# Fitting a nanobody to a pectinesterase inhibitor domain

This site asks a binder to cover a mostly helical surface where acidic side chains, small polar residues and exposed hydrophobic groups lie close together. Burying a nonpolar group is usually favorable, but burying a charge or a hydroxyl strips away water that a new partner must replace.

The target is a pectinesterase inhibitor domain-containing protein from Nepetoideae, and the binder is a nanobody (VHH). All structures and binding effects described here are computed, not measured.

Target sequence: MSSTMWLCVAVVAAGFMASASASASASFCDTADDKVLCRQLVGSAGTWAKAMTNALNGVQKRAEGGKSVADVVAAKLPADVLPQTKDAIVSTCHWGYDNIMDNVKECIEFVKDDPTSALKSHLSAMSYSDCTDGLSEFNLSVPEATQFDDEMQKLSSALLAVAEKRP

Starting nanobody: QWQLVESGGGLVQAGGSLRLSCTASGFDFDVLKFGWYRQTAGNEREWVAFINPGGSTLYADSVKGRFTISRDNAKNTVYLQMNSLKPEDTAVYYCATFLQTVGGREDYWGQGTPVTVSS

The predicted pose of the binder on its target:
């Protein structure tokens, strides 16, 4: 531990602290494909833990829109789809969106302490396309689900980019 | 390093049953979605069934009521119980999972296990 690190923290003027915070926040998104989206998720966080938590909370909140998307899927499936197939597809959509919200909430605990790298493994394994996968396997498409799942995929990529920056 | 290995394929009479297994290693099995696919010569792989981490399932219409996908998290294994088999079920069966990366989704496949259903 060098006195330079201590001195930088202790001597920082308001402008330098603001600059250091903005620089640290930008670096958490260095590997992101969509850096604008990533920065929106992390906000002006000065630490990795804050950036990661902000990003997880943001994705969890966005995933809440999945309930409305699943309702649109239920309403837009063609009349000639068998009722049991319709129910299975819609249940898959609901489960997929609920699972994202639940797993992202669990991941917040891994920000605090993560000796087994569970944060990365959970984010990598989490399914973001259950609804559109289910639709496409029956040769169906609902644009609202396609758009939403595509956004969730982009958000998952940003989460992984931030997770990679863990000190 | 992670790996998917299918087993349980073979030759069976029409109307018979087989149970396929897919053992995964190297990943946190409990959070993965798994699928079974099948492929006949000269054709694209056809989806058969999905199972998510919570145990919810989805089936292709051609197998619904005859096939059951299940998982045993303690054994890191996904199963496909195939009942009332028909000659048109003859295929190489693959299990699959996927991972998210910064650059997108990557799909992972087993080597396949052949199933032949004779009349």
């Amino acid at each position: 531990m060098s006195s330079t690190m201590w001195l930088c923290v202790a001597v920082v003027a308001a402008g330098f602290m603001a600059s250091a915070s903005a620089s640290a926040s930008a670096s958490f998104c260095d590997t992101a494909d969509d850096k604008v989206l990533c920065r929106q998720l992390v906000g002006s966080a000065g630490t990795w833990a804050k950036a990661m938590t902000n990003a997880l909370n943001g994705v969890q909140k966005r995933a809440e829109g999945g309930k409305s998307v699943a309702d649109v899927v239920a309403a837009k499936l063609p009349a000639d789809v068998l009722p049991q197939t319709k129910d299975a597809i819609v249940s898959t959509c609901h489960w997929g969106y609920d699972n994202i919200m639940d797993n992202v909430k669990e991941c917040i605990e891994f920000v605090k302490d993560d000796p087994t790298s569970a944060l990365k493994s959970h984010l990598s394994a989490m399914s973001y396309s259950d609804c559109t996968d289910g639709l496409s396997e029956f040769n169906l498409s609902v644009p609202e689900a396609t758009q939403f799942d595509d956004e969730m995929q982009k958000l998952s990529s940003a989460l992984l980019a931030v997770a990679e920056k863990r000190p | 390093q992670w790996q998917l290995v299918e087993s349980g394929g073979g030759l069976v009479q029409a109307g018979g049953s087989l149970r396929l297994s897919c053992t995964a290693s190297g990943f946190d099995f409990d959070v993965l979605k798994f699928g079974w696919y099948r492929q006949t010569a000269g054709n694209e792989r056809e989806w058969v069934a999905f199972i998510n981490p919570g145990g919810s399932t989805l089936y292709a219409d051609s197998v619904k009521g005859r096939f059951t996908i299940s998982r045993d998290n303690a054994k890191n294994t996904v199963y496909l119980q195939m009942n009332s088999l028909k000659p048109e079920d003859t295929a190489v069966y693959y299990c699959a999972t996927f991972l998210q990366t910064v650059g997108g989704r990557e799909d992972y496949w087993g080597q396949g296990t052949p199933v032949t259903v004779s009349s």

Numbering runs sequentially along each chain, without an antibody scheme. Every swap is in the binder, whose variable loops are CDR1, CDR2 and CDR3. Each mutant is made from the best design so far and compared with it.

## 1. K33N

The CDR1 swap K33N is predicted to weaken binding greatly. The lysine forms salt bridges with target D130 and D133 and a hydrogen bond with target S127. With asparagine, the nanobody has no reliable placement. A shorter, neutral side chain probably cannot compensate these two acids, and K33 stays.

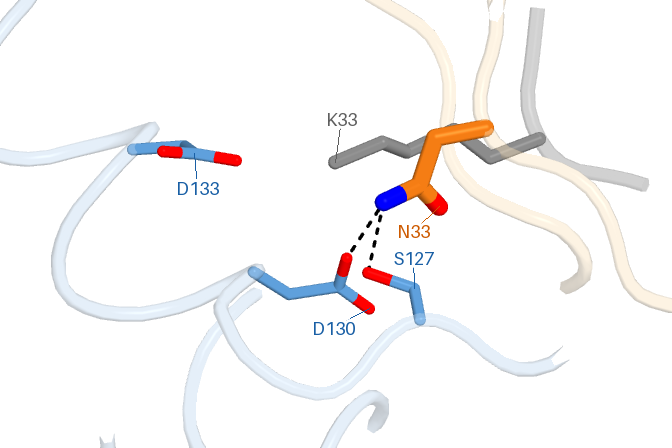
K33N beside target S127, D130 and D133, with the old side chain gray, the new one orange and target residues blue. In every panel, a dashed line is a polar contact in that particular model; only those that persist from model to model count as bonds in the text.

## 2. L58W

L58W, in CDR2, comes out far behind in the prediction. Leucine rests against target A88 and F138, whereas the tryptophan mutant yields no dependable bound structure. Both residues are hydrophobic, so the likely problem is the size and rigidity of the indole ring. Leucine is retained.

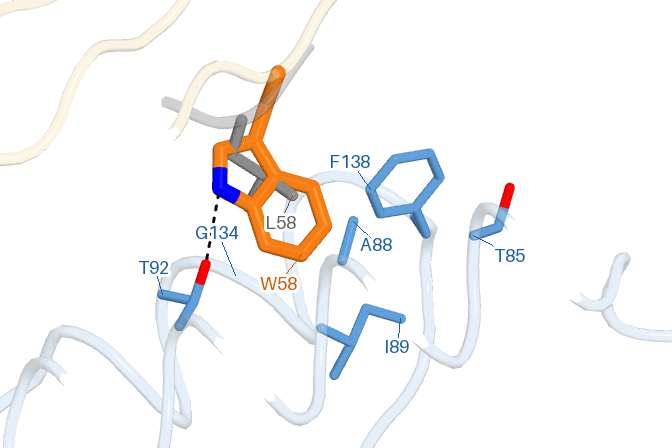
L58W among target A88, I89, G134 and F138.

## 3. F50E and R105L

With F50E in CDR2 and R105L in CDR3, predicted binding is sharply reduced. Binder F50 lies against target E137, while binder R105 hydrogen-bonds to target S129 and pairs with target D133. The mutant cannot be positioned with confidence. Adding an acid and removing a base both seem ill suited to this acidic patch, though their effects cannot be separated. Neither is kept.

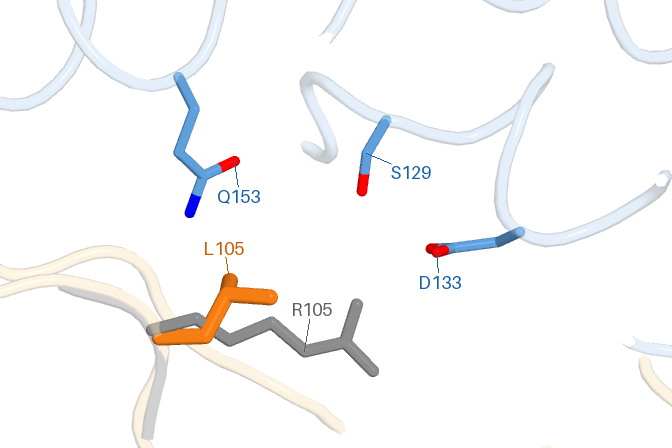
R105L near target S129, D133 and Q153.

## 4. V102I

The CDR3 mutant V102I is predicted to bind more tightly. Like valine, isoleucine contacts target L160 and A161 and hydrogen-bonds through its backbone to target S157. It also reaches target T31, suggesting that one extra carbon fills spare room while preserving the branched shape. This becomes the best design so far.

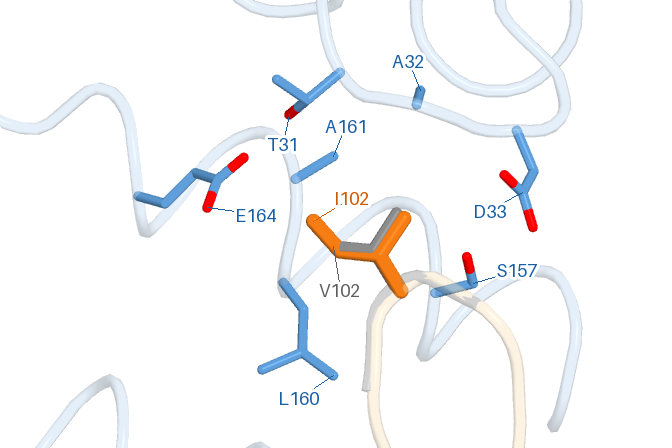
V102I with target T31, S157, L160 and A161.

## 5. L58Y

L58Y is predicted to bind far more weakly and is dropped. Leucine now nestles among target A88, I89, G134 and F138, and tyrosine leaves the binding mode uncertain. Together with the tryptophan result, this suggests a hollow that accommodates a branched aliphatic group better than a broad ring.

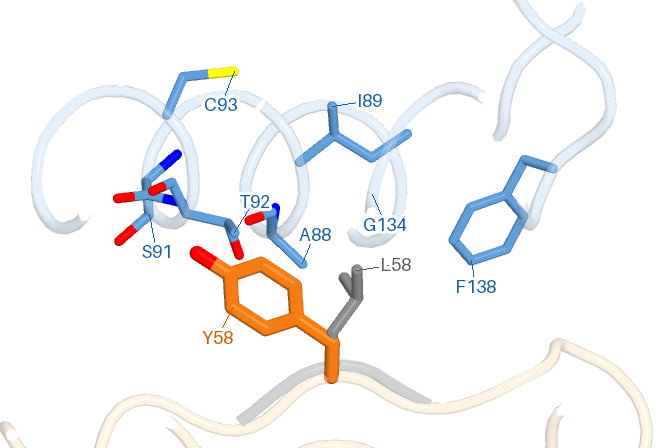
L58Y, laid onto the earlier design's pose, near target A88, I89, G134 and F138.

## 6. L58V and G104S

Combining L58V with the CDR3 swap G104S puts the mutant far behind in the prediction. The nanobody shifts, and V58 meets target W95 instead of leucine's usual partners. Binder K33 loses its salt bridge to target D133, and binder W47 leaves target F138. Position 104 only grazes the target with either residue. Valine may underfill the hollow, or serine may restrict the loop; both swaps are discarded.

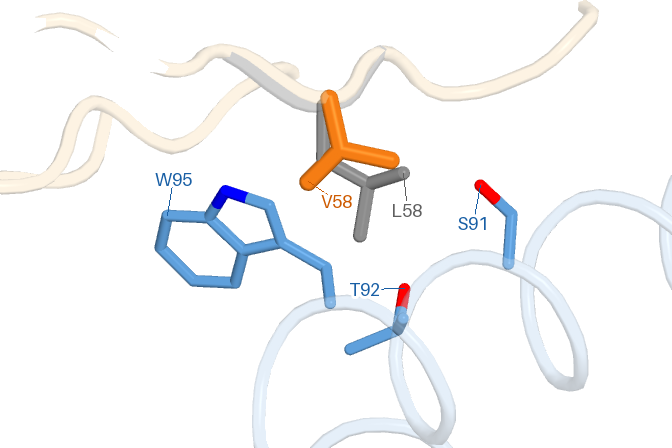
L58V near target S91, T92 and W95, with the old binder laid onto the new pose.

## 7. G103Y

Predicted binding is reduced by G103Y in CDR3. Glycine scarcely reaches target D33 and S157. Tyrosine presses against that aspartate, and binder T101 gains a backbone hydrogen bond to target S157. These gains may not repay the cost of covering a charge or losing glycine's flexibility, so G103 remains.

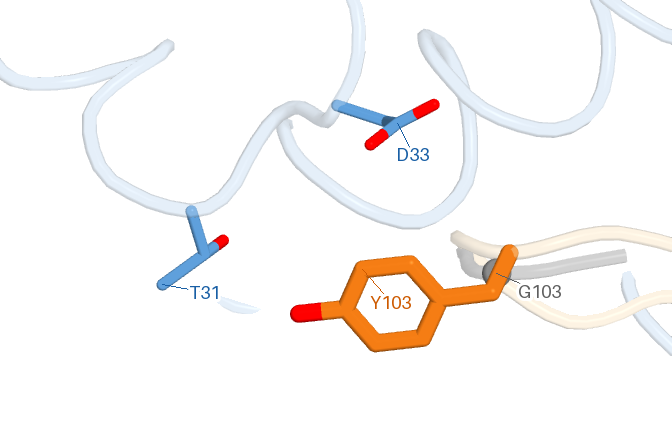
G103Y beside target T31 and D33.

## 8. S56Y and I102L

S56Y in CDR2, paired with I102L, is predicted to weaken binding. Serine contacts target W95; tyrosine adds target S91 and T92 and a hydrogen bond to the backbone of target A88. However, binder N52 and P53 lose their hold on target W95. Leucine at 102 keeps target L160 and A161 but gives up T31 and the bond to S157. Either swap could be responsible, and neither carries forward.

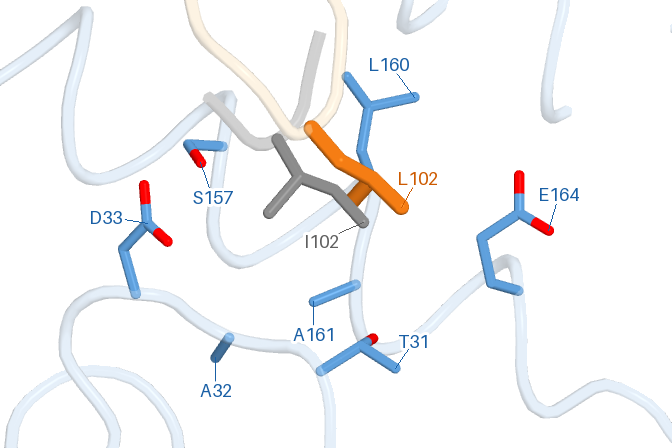
I102L with target T31, S157, L160 and A161.

## 9. Q100Y and I102V

The CDR3 double mutant Q100Y and I102V is predicted to bind much more weakly. Tyrosine preserves glutamine's backbone pairing with target S124 and its contact with Y128, and also lies against target M126 and Q153. Valine surrenders target T31. Undoing the earlier gain probably contributes, but the contacts do not explain so large a loss. Q100 and I102 stay.

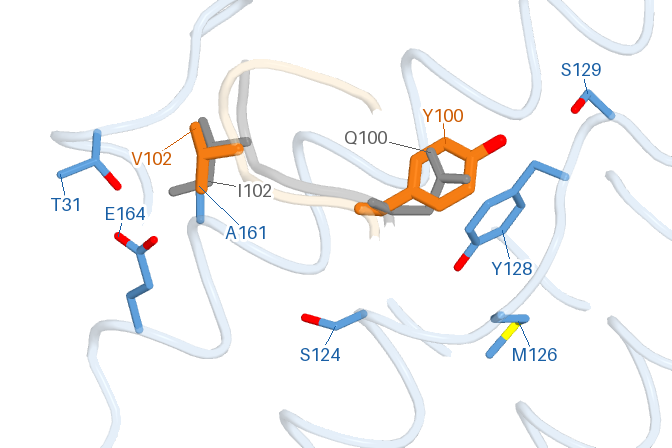
Q100Y and I102V near target T31, S124, M126, Y128 and A161.

## 10. S56N

S56N comes out ahead in the prediction and joins I102 in the best design so far. Both serine and asparagine lie against target W95. The flat amide may cover the ring better than a hydroxyl does, but no new contact accounts for the gain.

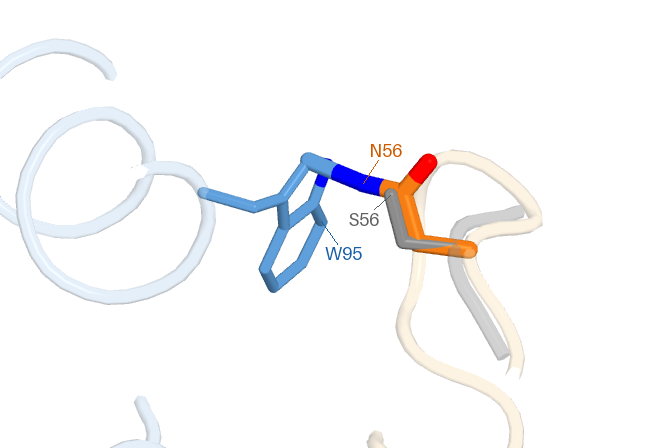
S56N against target W95.

## 11. P53H and N56S

Making P53H and N56S together in CDR2 greatly reduces predicted binding. Proline only brushes target N99, while histidine hydrogen-bonds to target E106. Serine trades packing against target W95 for a hydrogen bond to it, and binder D61 loses its bond to target T85. Giving up both the favorable asparagine and proline's backbone restraint may outweigh the new bonds. The pair is set aside.

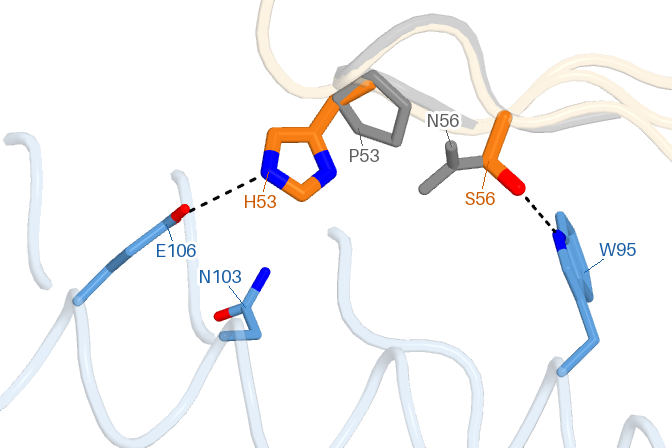
N56S and P53H near target W95, N103 and E106, with the old binder laid onto the new pose.

## 12. K33R

K33R leaves predicted binding essentially unchanged. Lysine bridges target D130 and D133. Arginine keeps the first bridge and hydrogen-bonds to target S127 and the backbone of A125, while binder N56 gains a bond to target S91. Set against K33N, this suggests that a long, positive side chain matters more than its exact partners. The swap is not adopted here.

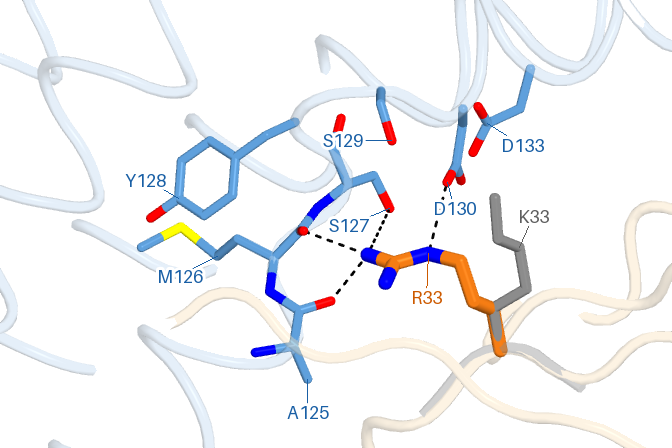
K33R among target A125, S127, D130 and D133.

## 13. Y59W

Y59W, in CDR2, falls behind in the prediction, so tyrosine stays. Either ring makes only glancing contact with target F138, leaving the loss unexplained by the interface.

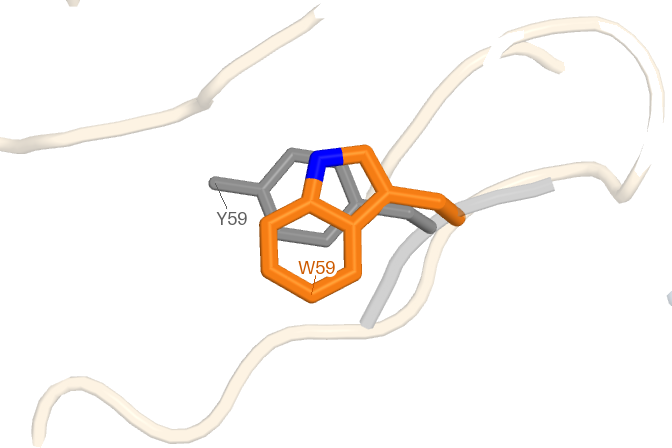
Y59W, with no target residue close enough to be drawn.

## 14. D30S and K33R

Together, the CDR1 swaps D30S and K33R are predicted to strengthen binding. Position 30 has no lasting target contact before or after. Arginine again trades the bridge to target D133 for bonds to target A125 and S127, keeping D130. Elsewhere, binder L99 gains contact with target S124, while binder D28 loses its bond to target H122.

Since K33R alone is neutral, D30S appears to matter, by itself or in concert with arginine. Removing a negative charge may ease the approach to an acidic surface. Both swaps enter the best design so far.

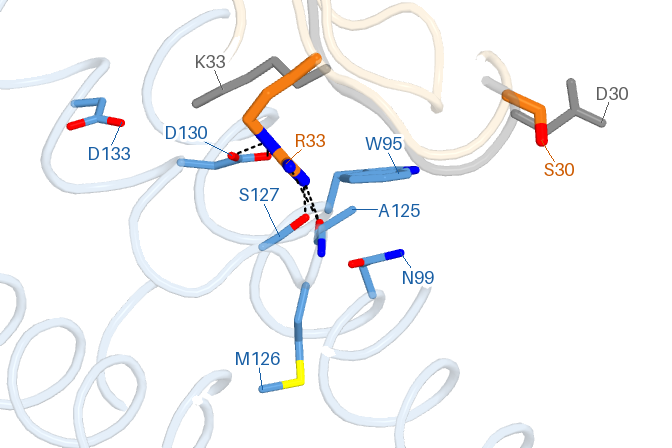
K33R and D30S with target A125, S127, D130 and D133.

## 15. F50H

The F50H mutant is predicted to bind more weakly. Phenylalanine here only skims target T92 and D130, whereas histidine hydrogen-bonds to target E137. Binder R33 gains a bridge to target D133 but loses its bond to target A125. One hydrogen bond may not pay for burying a more polar ring, a reading also consistent with the F50E double mutant. F50 is retained.

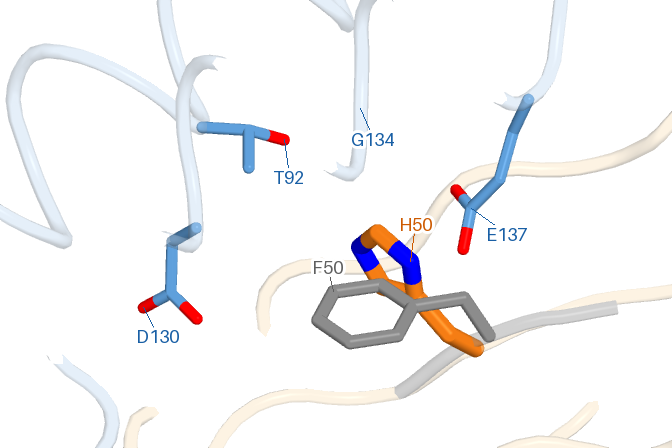
F50H near target T92, D130, G134 and E137.

## 16. N52L

Predicted binding is improved by N52L in CDR2. Asparagine touches target W95 alone, while leucine spans target T92, W95 and D130. Binder D28 gains hydrogen bonds to target S121 and H122, although binder R33 loses those to target A125 and S127. Broader nonpolar packing is a plausible source of the gain, and L52 is carried forward.

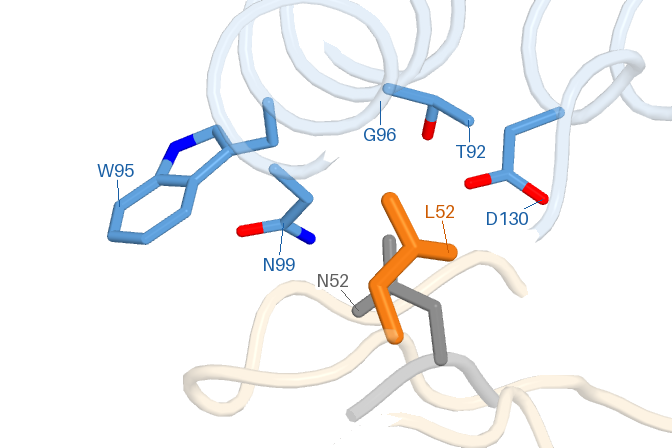
N52L beside target T92, W95 and D130.

## 17. L52F

L52F comes out about level in the prediction. Phenylalanine keeps target T92 and D130 but loses W95. Among other exchanges, binder Q100 gains a hydrogen bond to the backbone of target M126, and binder P53 loses one to target N99. The position seems to accept either hydrophobic shape, and leucine stays.

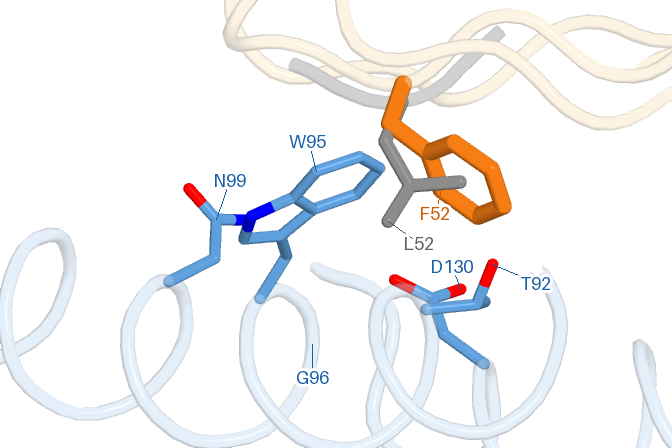
L52F beside target T92, W95 and D130.

## What this target wants

The best design overall carries D30S, K33R, N52L, S56N and V102I, and is predicted to bind far more tightly than the starting nanobody.

Final sequence: QWQLVESGGGLVQAGGSLRLSCTASGFDFSVLRFGWYRQTAGNEREWVAFILPGGNTLYADSVKGRFTISRDNAKNTVYLQMNSLKPEDTAVYYCATFLQTIGGREDYWGQGTPVTVSS

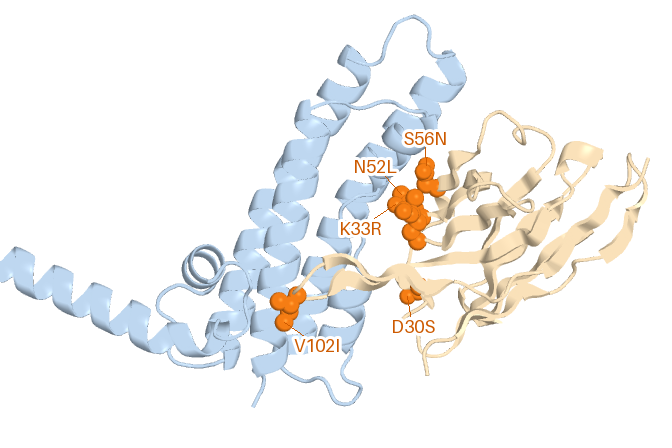
The whole final complex, with the target pale blue, the binder pale orange and side chains that differ from the start as orange spheres.

The predictions favor long, positive side chains opposite target D130 and D133. Lysine or arginine serves at binder position 33, supported by R105, which is changed only as part of a pair. With R33 present, serine is preferred to aspartate at position 30.

Across the target's helices, they favor well-fitted hydrophobic groups: binder L58 among target A88, I89, G134 and F138, phenylalanine at 50, and leucine or phenylalanine at 52 against target T92. At binder position 102, isoleucine best links target T31 with L160 and A161.

Polar residues complete the modelled interface. Binder N56 lies on target W95 and bonds to target S91 and T92, binder Q100 pairs backbones with target S124, and binder D28 bonds to target S121 and H122.

The predictions argue against a short, neutral residue at 33, large rings at 58, histidine at 50, tryptophan at 59 and tyrosine at 103. They favor matching charge and shape over simply adding contacts.